A minibinder for planctomycete TsaB, discussed one variant at a time

The target is TsaB, the dimerization subunit type 1 of the tRNA (adenosine(37)-N6)-threonylcarbamoyltransferase complex, from Planctomycetia.

Target sequence: MLLAVETSGMTGSLALSADGQLLSERVLESEGRRHAQTLVSEVGLLLSGQGLTVGDLSAVAVSIGPGSFTGLRVGLVFAKTLAWLRGIPLLPVNTLQAMAQQCAGQYGEVLGISDAQRGEVFAVLCRRDATGLMRMVDGVRVLSPGALPNAEVVAGPVVEQHRVVLEGNFAGRTVLPVFPRAAAVAVLGADQLLRGEVANAEQLEPLYVRPSYAEEKRGVEVAG

Starting binder, 63 residues: MRKRTREEREEEIEETEEFWRFLLQVIAFIKEQAGDDTDPKEDLKFAKRIMEELFGVELEEEE

Modelled complex:
Amino acid sequence: MLLAVETSGMTGSLALSADGQLLSERVLESEGRRHAQTLVSEVGLLLSGQGLTVGDLSAVAVSIGPGSFTGLRVGLVFAKTLAWLRGIPLLPVNTLQAMAQQCAGQYGEVLGISDAQRGEVFAVLCRRDATGLMRMVDGVRVLSPGALPNAEVVAGPVVEQHRVVLEGNFAGRTVLPVFPRAAAVAVLGADQLLRGEVANAEQLEPLYVRPSYAEEKRGVEVAG
Amino acid sequence: MRKRTREEREEEIEETEEFWRFLLQVIAFIKEQAGDDTDPKEDLKFAKRIMEELFGVELEEEE
């Protein structure tokens, strides 16, 4: 039984899956930092709705960013603590890859983007492999919406505010408003588990391309 | 150039305190749900490490 936690943005969600099959998904009733006030009760509701407890969990997947540091910390605190106390695998999932995975049923290549503040976006190009899973082509970058790579599909929670620029830069570009969902985190995390790609619960940190003011001293860096 | 405002410092303190409470709530929830009896001293050491790693703060031990 795998629990997936997605709190990287203003909207968050939780999912339960077994053997790669989604059993349940809940959208959190809170936003941003306030996820810390509701996450425990929402996990409790998700589990009890399936007749389960925390004791039935055998793995936890968590979105690690890029995204809101405040929101990401909520999911990371919960997932790291669960993995440590229960001695279960911790599966870190790139948030932009999760958004791209949500599009994998229709598109083989997706540029996932999210807000990076200062008028910029985090961006990563993903391509669907033979098993139907989105793989990141390169690392996450911080880019201007006017300087994105040539990708026919761009997906993310803030694409509408950049639509004119995104469509102007590439004729016929598909622009999809998508926010990350725990179901996609579960899919990608389940694959990592099968491949033995687990994280150390005590050392896993959020993924981001630029430090926030509060994060600069920790030297957190985005693969890229 | 200019240092952080008083408001910015106060917000960081409140956020850290909120996350500390959240972390303790998470520990209590997991232990209750799974019936696990981990050592409370080790739980606290883990909690302090998490706060240090994610928030860049060191929680002092009071005498």
């Amino acid at each position: 039984m795998l629990l997936a936690v997605e709190t990287s943005g203003m909207t968050g969600s939780l999912a339960l899956s077994a053997d790669g099959q989604l059993l349940s998904e809940r959208v959190l009733e809170s936003e941003g930092r306030r996820h810390a006030q509701t996450l425990v009760s929402e996990v409790g509701l998700l589990l009890s709705g399936q007749g389960l407890t925390v004791g039935d969990l055998s793995a936890v997947a968590v979105s690690i960013g890029p995204g809101s540091f405040t929101g990401l910390r909520v999911g990371l605190v919960f997932a790291k603590t669960l993995a440590w106390l229960r001695g279960i695998p911790l599966l870190p999932v790139n948030t932009l890859q999760a958004m791209a995975q949500q599009c994998a049923g229709q598109y083989g290549e997706v540029l996932g983007i999210s807000d990076a503040q200062r008028g910029e976006v985090f961006a990563v190009l993903c391509r669907r492999d033979a098993t139907g899973l989105m793989r990141m082509v390169d690392g996450v970058r911080v880019l201007s919406p006017g300087a994105l790579p040539n990708a026919e599909v761009v997906a993310g929670p803030v694409v509408e505010q950049h639509r004119v620029v995104l469509e102007g830069n590439f004729a016929g570009r598909t622009v999809l408003p998508v926010f990350p969902r725990a179901a996609a985190v579960a899919v990608l995390g389940a694959d990592q588990l099968l491949r033995g790609e687990v994280a150390n619960a005590e050392q896993l940190e959020p993924l981001y391309v630029r430090p926030s003011y509060a994060e600069e001293k920790r030297g957190v860096e985005v693969a890229g | 150039m200019r240092k952080r405002t008083r408001e910015e410092r106060e917000e960081e303190i409140e956020e850290t305190e909120e996350f500390w409470r959240f972390l303790l709530q998470v520990i209590a929830f997991i232990k209750e749900q799974a019936g696990d009896d981990t050592d409370p001293k080790e739980d606290l050491k883990f909690a302090k490490r998490i706060m240090e790693e994610l928030f860049g703060v060191e929680l002092e031990e009071e005498e």

Nothing here was measured: the structures are computed, and each change in binding reflects how a structure prediction model judged that variant's interface.

The first variant carried three substitutions in the binder: F to H at position 22, F to W at position 46 and E to I at position 53. The verdict was an improved binder, as predicted, and all three were carried forward as the running best. F22, in helix 1, had packed against the target's A36, L39, V74 and V77. H22 kept those contacts, and its side chain added hydrogen bonds to the backbone of A36 and V74. In helix 2, W46 kept F46's contacts with K80, T81, W84 and E202, reached A201 and hydrogen-bonded to T81. I53 gave up a salt bridge with K80 and packed on E205 instead. Histidine and tryptophan can both hydrogen-bond where phenylalanine cannot, which may have helped, but the three changes were not separated.

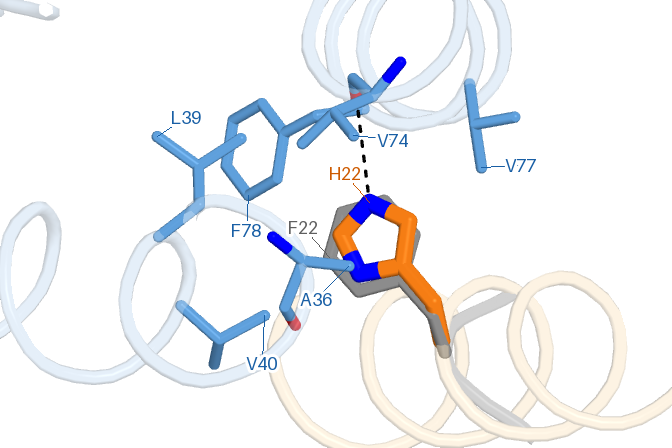
F to H at position 22, with the old side chain in gray, the new one in orange and target residues A36, L39, V40, V74, V77 and F78 in blue. Each close-up shows one of several predicted models, with close polar atoms joined by dashes; only those that persist from model to model count as bonds in the text.

The next variant took that running best and made F to L at position 19, V to A at position 26 and L to A at position 54. Together these were predicted to leave affinity about where it was, so the running best did not change. L19 lost F19's contacts with the target's R33 and T70, held R73 and V74, and picked up V77. A26 still touched F78 but no longer T81. A54 lost the packing on V77 and K80, yet the hydrogen bond from the binder's own backbone to R73 survived. All three replacements were smaller but still nonpolar, which is perhaps why the losses were tolerated.

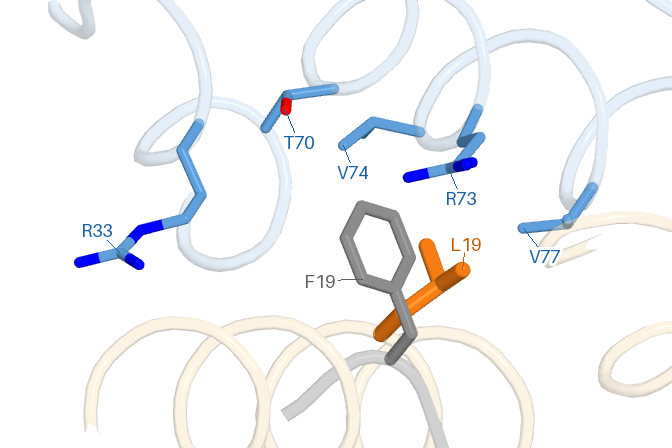
F to L at position 19, drawn with target residues R33, T70, R73, V74 and V77.

Then came Q to R at position 25, F to W at position 29 and I to Q at position 50. This variant showed strongly reduced predicted binding, and the running best stayed. R25 lost Q25's packing on the target's V40 and found no lasting partner. F29 had sat among V40, V43, G44, V54 and F78; W29 kept all of these but F78. Q50 actually gained a hydrogen bond to K80, where I50 had made only marginal contact. Tryptophan is bulkier than phenylalanine and may have fitted that nonpolar site less well, though the set doesn't single it out.

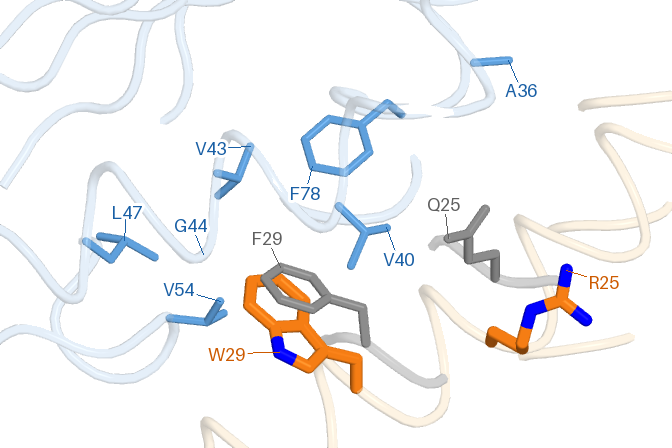
F to W at position 29 and Q to R at position 25, near target residues A36, V40, V43, G44, L47, V54 and F78.

The next variant had I to K at position 50, I to Q at position 53 and L to Y at position 54, all in helix 2. Incorporating them was predicted to reduce affinity sharply, and they were dropped. The model could not place this binder with confidence, so there are no new contacts to read. Before the change, I50 brushed the target's V77, K80 and E202, I53 packed on E205, and L54 packed on V77 and K80. K50 would put a positive charge near K80, also positive, and that is one plausible contributor.

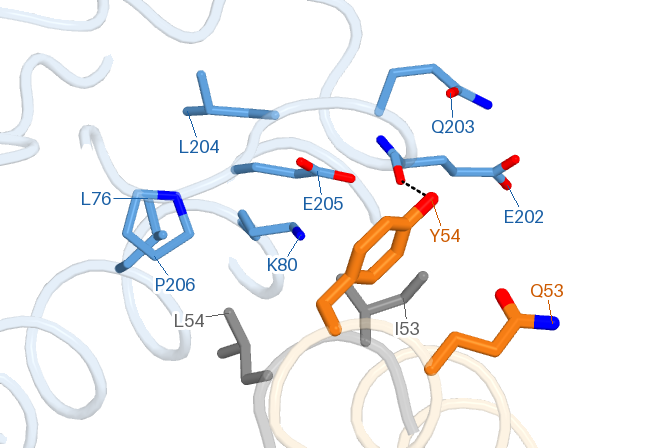
L to Y at position 54 and I to Q at position 53, with target residues L76, K80, E202, Q203, L204, E205 and P206.

We turn to L to Q at position 23, I to V at position 30 and L to V at position 54. The model expected much lower affinity for the target, and the running best was kept. The contacts don't account for so large a drop. Q23 still packed on the target's V77 and added packing and a hydrogen bond to T81. V30 lost T81 but kept L82, L85 and R86 and reached V54. V54 in the binder kept the backbone hydrogen bond to R73, with another to Y208, and still packed on V77 and K80. Elsewhere, F19 lost R33 and F29 lost F78, which seems too little to explain the result.

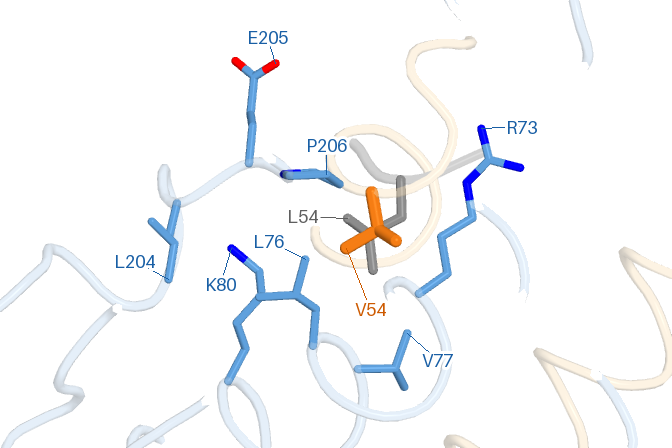
L to V at position 54, shown with target residues R73, L76, V77, K80, L204, E205 and P206.

The next variant combined Q to R at position 25, F to Y at position 29 and L to M at position 54. The verdict was a roughly equivalent binder, by prediction, and the running best stood. R25 swapped its packing on the target's V40 for a side-chain hydrogen bond to the backbone of A36. Y29 held V40 and V54 but lost V43, G44 and F78. M54 kept the backbone hydrogen bond to R73 and packed on R73, L76, V77 and K80, more than L54 had. Against that, Q33 lost its hydrogen bond to the backbone of V54. Gains and losses may simply have offset each other.

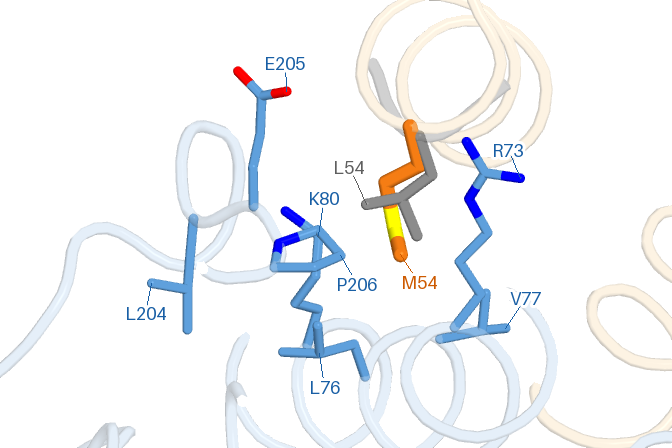
L to M at position 54, with target residues R73, L76, V77, K80, L204, E205 and P206.

Next were E to D at position 15, F to N at position 29 and W to I at position 46. The variant showed far weaker predicted binding to the target, and none of it was carried forward. No reliable pose came back, so only the old roles can be described. E15 had packed on the target's R33 and hydrogen-bonded to T70, F29 had filled the site around V40, V43, G44, V54 and F78, and W46 had covered K80 through W84 along with A201 and E202. Asparagine is small and polar, a poor match for F29's largely nonpolar surroundings, and that may be part of the answer.

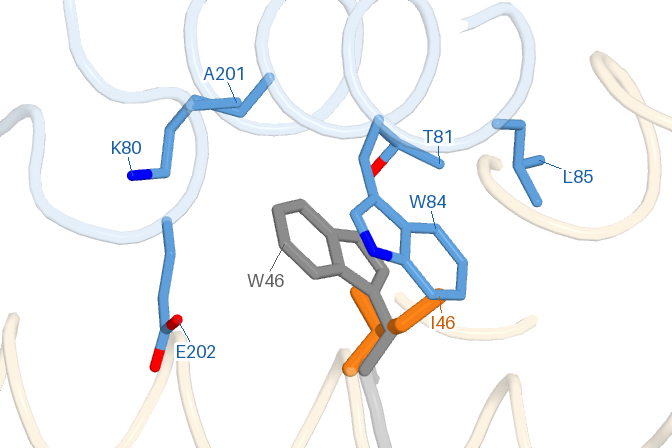
W to I at position 46, the variant laid onto the earlier design's pose, with target residues K80, T81, W84, L85, A201 and E202.

The following variant had D to E at position 36, W to Y at position 46 and F to Q at position 55. It was expected to lower affinity by a wide margin, and the running best held. E36 lost the salt bridge that D36, in the loop, had made with the target's R86. Y46 hydrogen-bonded to T81, at both side chain and backbone, but lost K80, A201 and E202. Q55 had little left of F55's packing on R73. F19, itself unchanged, lost R33, T70 and V74 and gained V77. Tyrosine's smaller ring system probably covered less of the target than tryptophan's, though the other two changes also cost contacts.

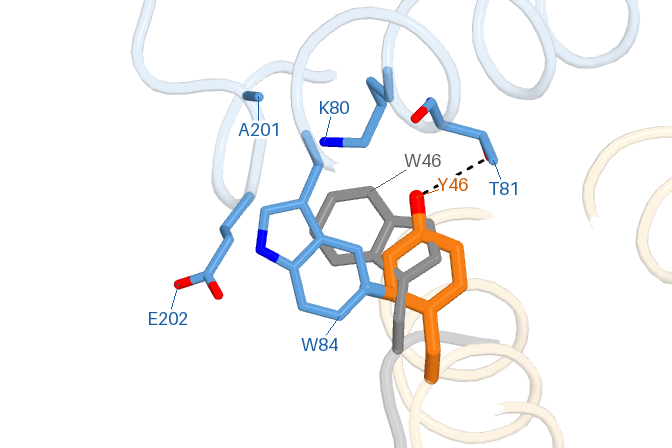
W to Y at position 46, with target residues K80, T81, W84, A201 and E202.

Now L to P at position 23, A to P at position 34 and L to M at position 54. The prediction was a badly impaired binder, and the running best stayed as it was. The model gave no trustworthy placement. L23 had packed on the target's V77, and A34 on R86, both from helix 1. Proline disrupts helices, so two of them in helix 1 are the likeliest cause.

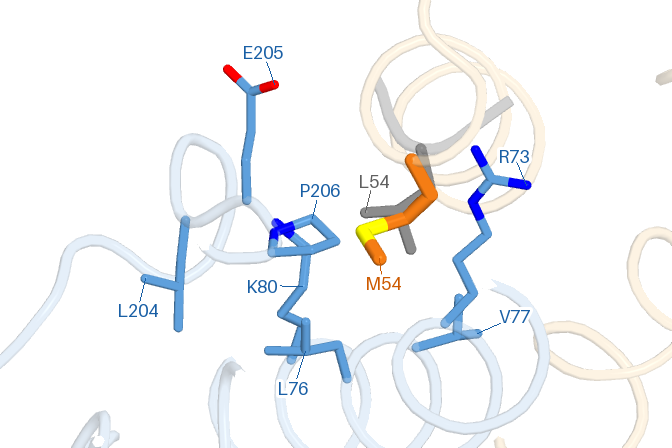
L to M at position 54, with target residues R73, L76, V77, K80, L204, E205 and P206.

The next set was M to K at position 1, E to M at position 42 and D to I at position 43. Incorporating it was predicted to cut affinity heavily, so it was set aside. These positions had done little: M1 had no lasting contact, E42 grazed the target's W84, and D43 grazed W84 and L85. The binder again could not be placed confidently, and the contacts offer no explanation for so large a loss.

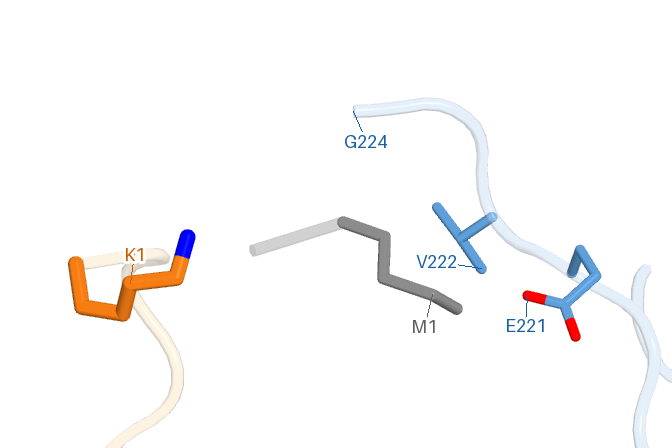
M to K at position 1, the variant laid onto the earlier design's pose, with target residues E221, V222 and G224.

Another variant brought M to Y at position 1, V to L at position 26 and I to W at position 30. Predicted binding to the target was much reduced, and the running best remained. V26 had packed on the target's F78 and T81, and I30 on T81, L82, L85 and R86. With no dependable pose, we can't see where the new side chains went. L26 and W30 are both larger than what they replaced, and crowding along helix 1 is a reasonable guess.

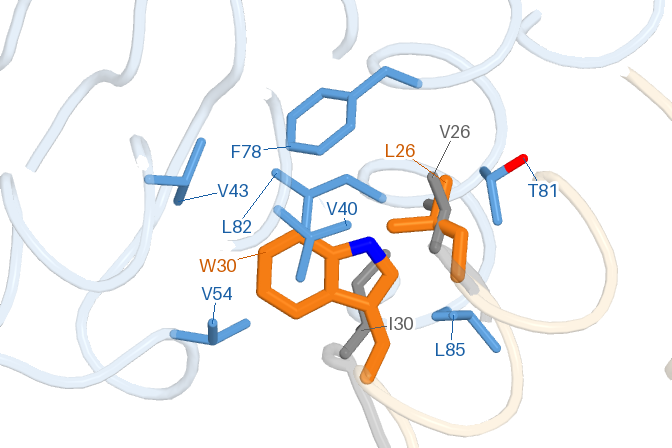
I to W at position 30 and V to L at position 26, with target residues V40, V43, V54, F78, T81, L82 and L85.

The next variant changed three neighbors in helix 2: I to A at position 53, L to Q at position 54 and F to L at position 55. Affinity was expected to fall a long way, and the changes were not kept. A53 only grazed the target's E205. Q54 lost the backbone hydrogen bond to R73 and the packing on V77 and K80, leaving slight contact with F69 and R73. L55 held nothing steadily. Glutamine is polar where leucine had packed on V77, which may have weakened this end of the helix, but all three positions lost ground at once.

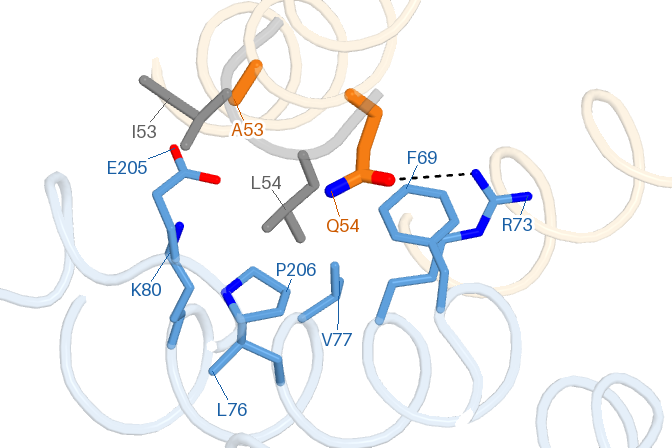
L to Q at position 54 and I to A at position 53, with target residues F69, R73, L76, V77, K80, E205 and P206.

Then K to E at position 31, R to A at position 49 and E to N at position 52. The verdict was a much poorer binder, again a prediction, and the running best was untouched. The binder settled in a different pose. There, E31 packed on the target's H35 and V74 and hydrogen-bonded to the backbone of H35 and A36, while N52 only skimmed W84. R49 had packed on E202 and formed a salt bridge with it; A49 had no steady contact. Alanine carries no charge to pair with E202, a likely contributor.

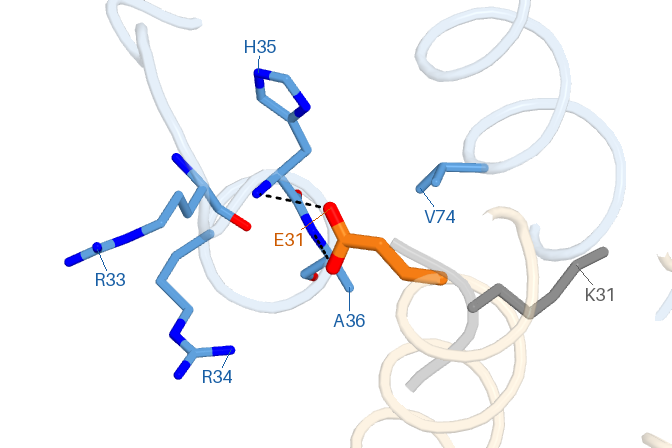
K to E at position 31, the old binder laid onto the new pose, with target residues R33, R34, H35, A36 and V74.

The next variant had D to E at position 36, E to Q at position 42 and L to R at position 54. It was predicted to lose a great deal of affinity, and the running best stayed. E36 kept the salt bridge with the target's R86 this time, and Q42 lost E42's slight touch on W84. R54 lost the backbone hydrogen bond to R73 and the packing on V77 and K80, and only brushed E205. The pose shifted, with F55 now on L76 and V77. A positive side chain near R73 and K80 would be repelled by both, which may be why L54's place was lost.

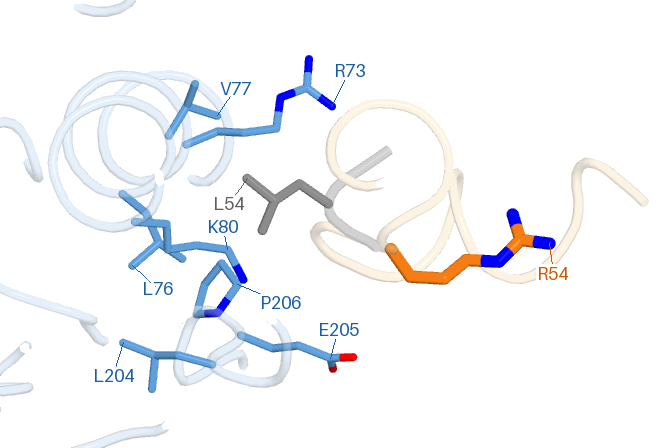
L to R at position 54, with target residues R73, L76, V77, K80, L204, E205 and P206.

Next, L to A at position 23, D to V at position 36 and I to Q at position 50. This variant showed improved predicted binding to the target, and it became the new running best, with all three substitutions carried forward. A23 kept only a trace of contact with the target's V77, and V36 gave up the salt bridge with R86 for a light touch on L85. Q50 packed on V77 and K80, and its side chain hydrogen-bonded to K80 and to the backbone of E202. Meanwhile E15 gained a salt bridge with R73, and F19 traded R33 and T70 for V77. Glutamine's ability to hydrogen-bond may have outweighed the losses, but the same Q50 had also sat in a much poorer variant, so the credit stays shared.

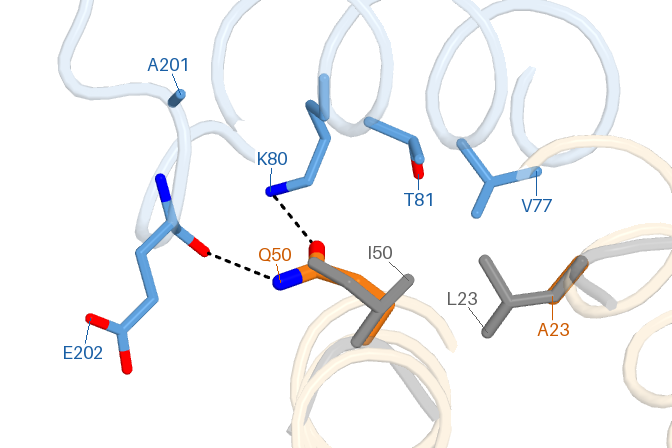
I to Q at position 50 and L to A at position 23, with target residues V77, K80, T81, A201 and E202.

On that new background came I to M at position 27, F to V at position 29 and I to V at position 30. Affinity was expected to drop, and the running best was retained. M27 packed more firmly on the target's T81 and L85 than I27 had. V30 lost T81 but gained V54 and R86. V29, however, kept only V40 of F29's five partners. Valine is much smaller than phenylalanine and probably left that site underfilled.

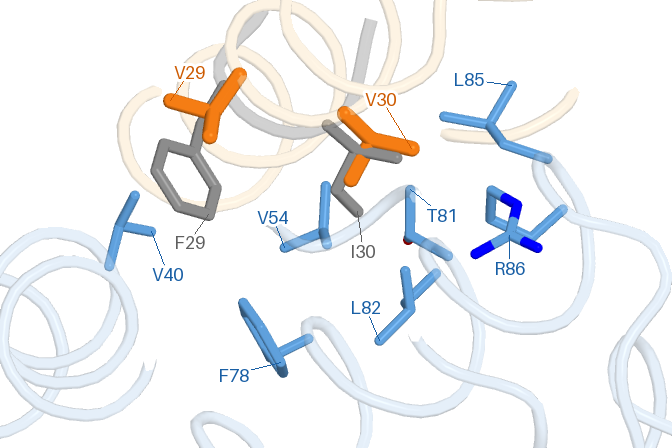
I to V at position 30 and F to V at position 29, with target residues V40, V54, F78, T81, L82, L85 and R86.

The next variant paired F to L at position 29 with V to T at position 36 and R to Y at position 49. It was predicted to be an impaired binder, and nothing was carried forward. L29 kept the target's V40, V54 and F78 but lost V43 and G44. T36 packed on L85. Y49 still packed on E202 and hydrogen-bonded to Q203, but the salt bridge with E202 was gone, and Q50 lost its hydrogen bond to the E202 backbone. Neutral tyrosine cannot replace arginine's charge, which may have contributed.

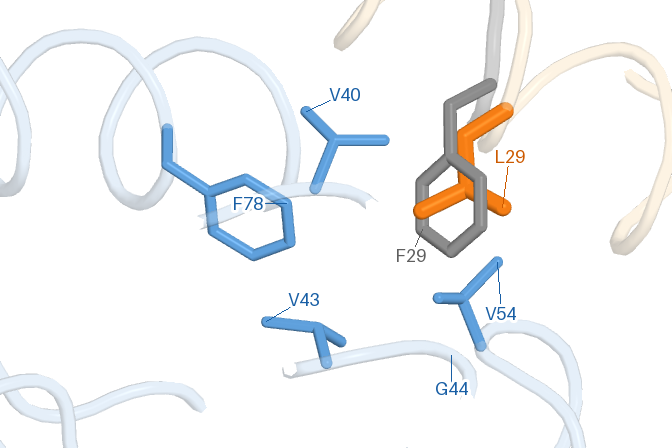
F to L at position 29, with target residues V40, V43, G44, V54 and F78.

Then H to E at position 22, Q to N at position 33 and F to P at position 55. Incorporating these was predicted to reduce affinity, and the running best stayed in place. E22 hydrogen-bonded to the target's H35 and to the backbone of A36, but lost L39, V74 and V77. N33 kept Q33's hydrogen bond to the backbone of V54 and lost T53. P55 left R73 for Y208. A charged glutamate is a poor companion for L39, V74 and V77, so position 22 may account for some of the loss.

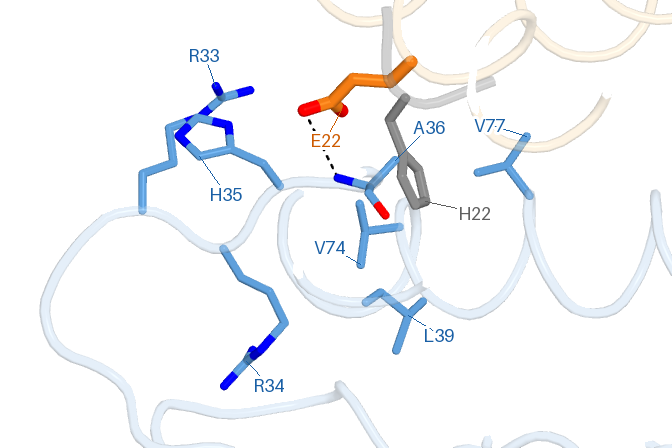
H to E at position 22, with target residues R33, R34, H35, A36, L39, V74 and V77.

That leaves the variant with A23, V36 and Q50, built on H22, W46 and I53, as the overall best, predicted to bind better than the starting design.

Final binder: MRKRTREEREEEIEETEEFWRHALQVIAFIKEQAGVDTDPKEDLKWAKRQMEILFGVELEEEE

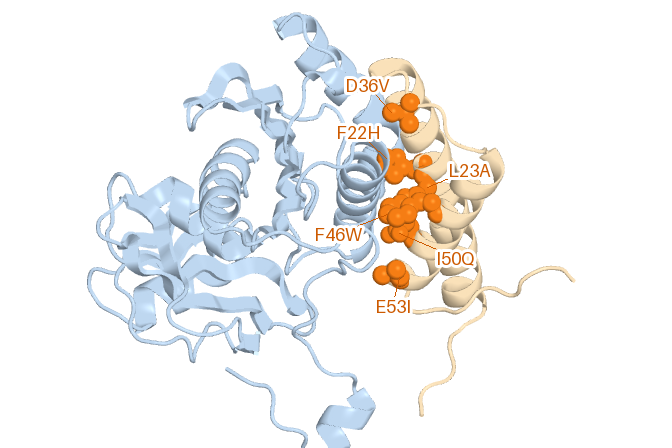
The whole final complex, with the target in pale blue, the binder in pale orange and the side chains that differ from the start as orange spheres.

So what does this target want from a binder? Substitutions always came in threes, so these are leanings in the predictions, not isolated effects. At position 29, they favor a large aromatic side chain among the target's V40, V43, G44, V54 and F78. Phenylalanine was kept, tyrosine held even in company, and the variants with tryptophan, leucine, valine or asparagine all fell. At position 22, they favor histidine, which bonds to the backbone of A36 and V74 while still packing on nonpolar neighbors. At position 46, they favor tryptophan, spread over K80, T81, W84, A201 and E202.

Position 54 wants a nonpolar side chain, with its backbone bonded to R73. Alanine and methionine each appeared in a variant that held even, though methionine also appeared in a failure beside two prolines, and the valine variant failed without a clear reason. Position 49 wants arginine's positive charge against E202. Glutamine at position 50 suits K80 and the E202 backbone in the final design, but its record is mixed. Positions 19 and 26 tolerated smaller nonpolar side chains. The charge at position 36 looks dispensable, since a better variant gave it up.

As for what to avoid, the predictions speak against proline within helix 1, added positive charge facing R73 and K80, and small or polar side chains at position 29.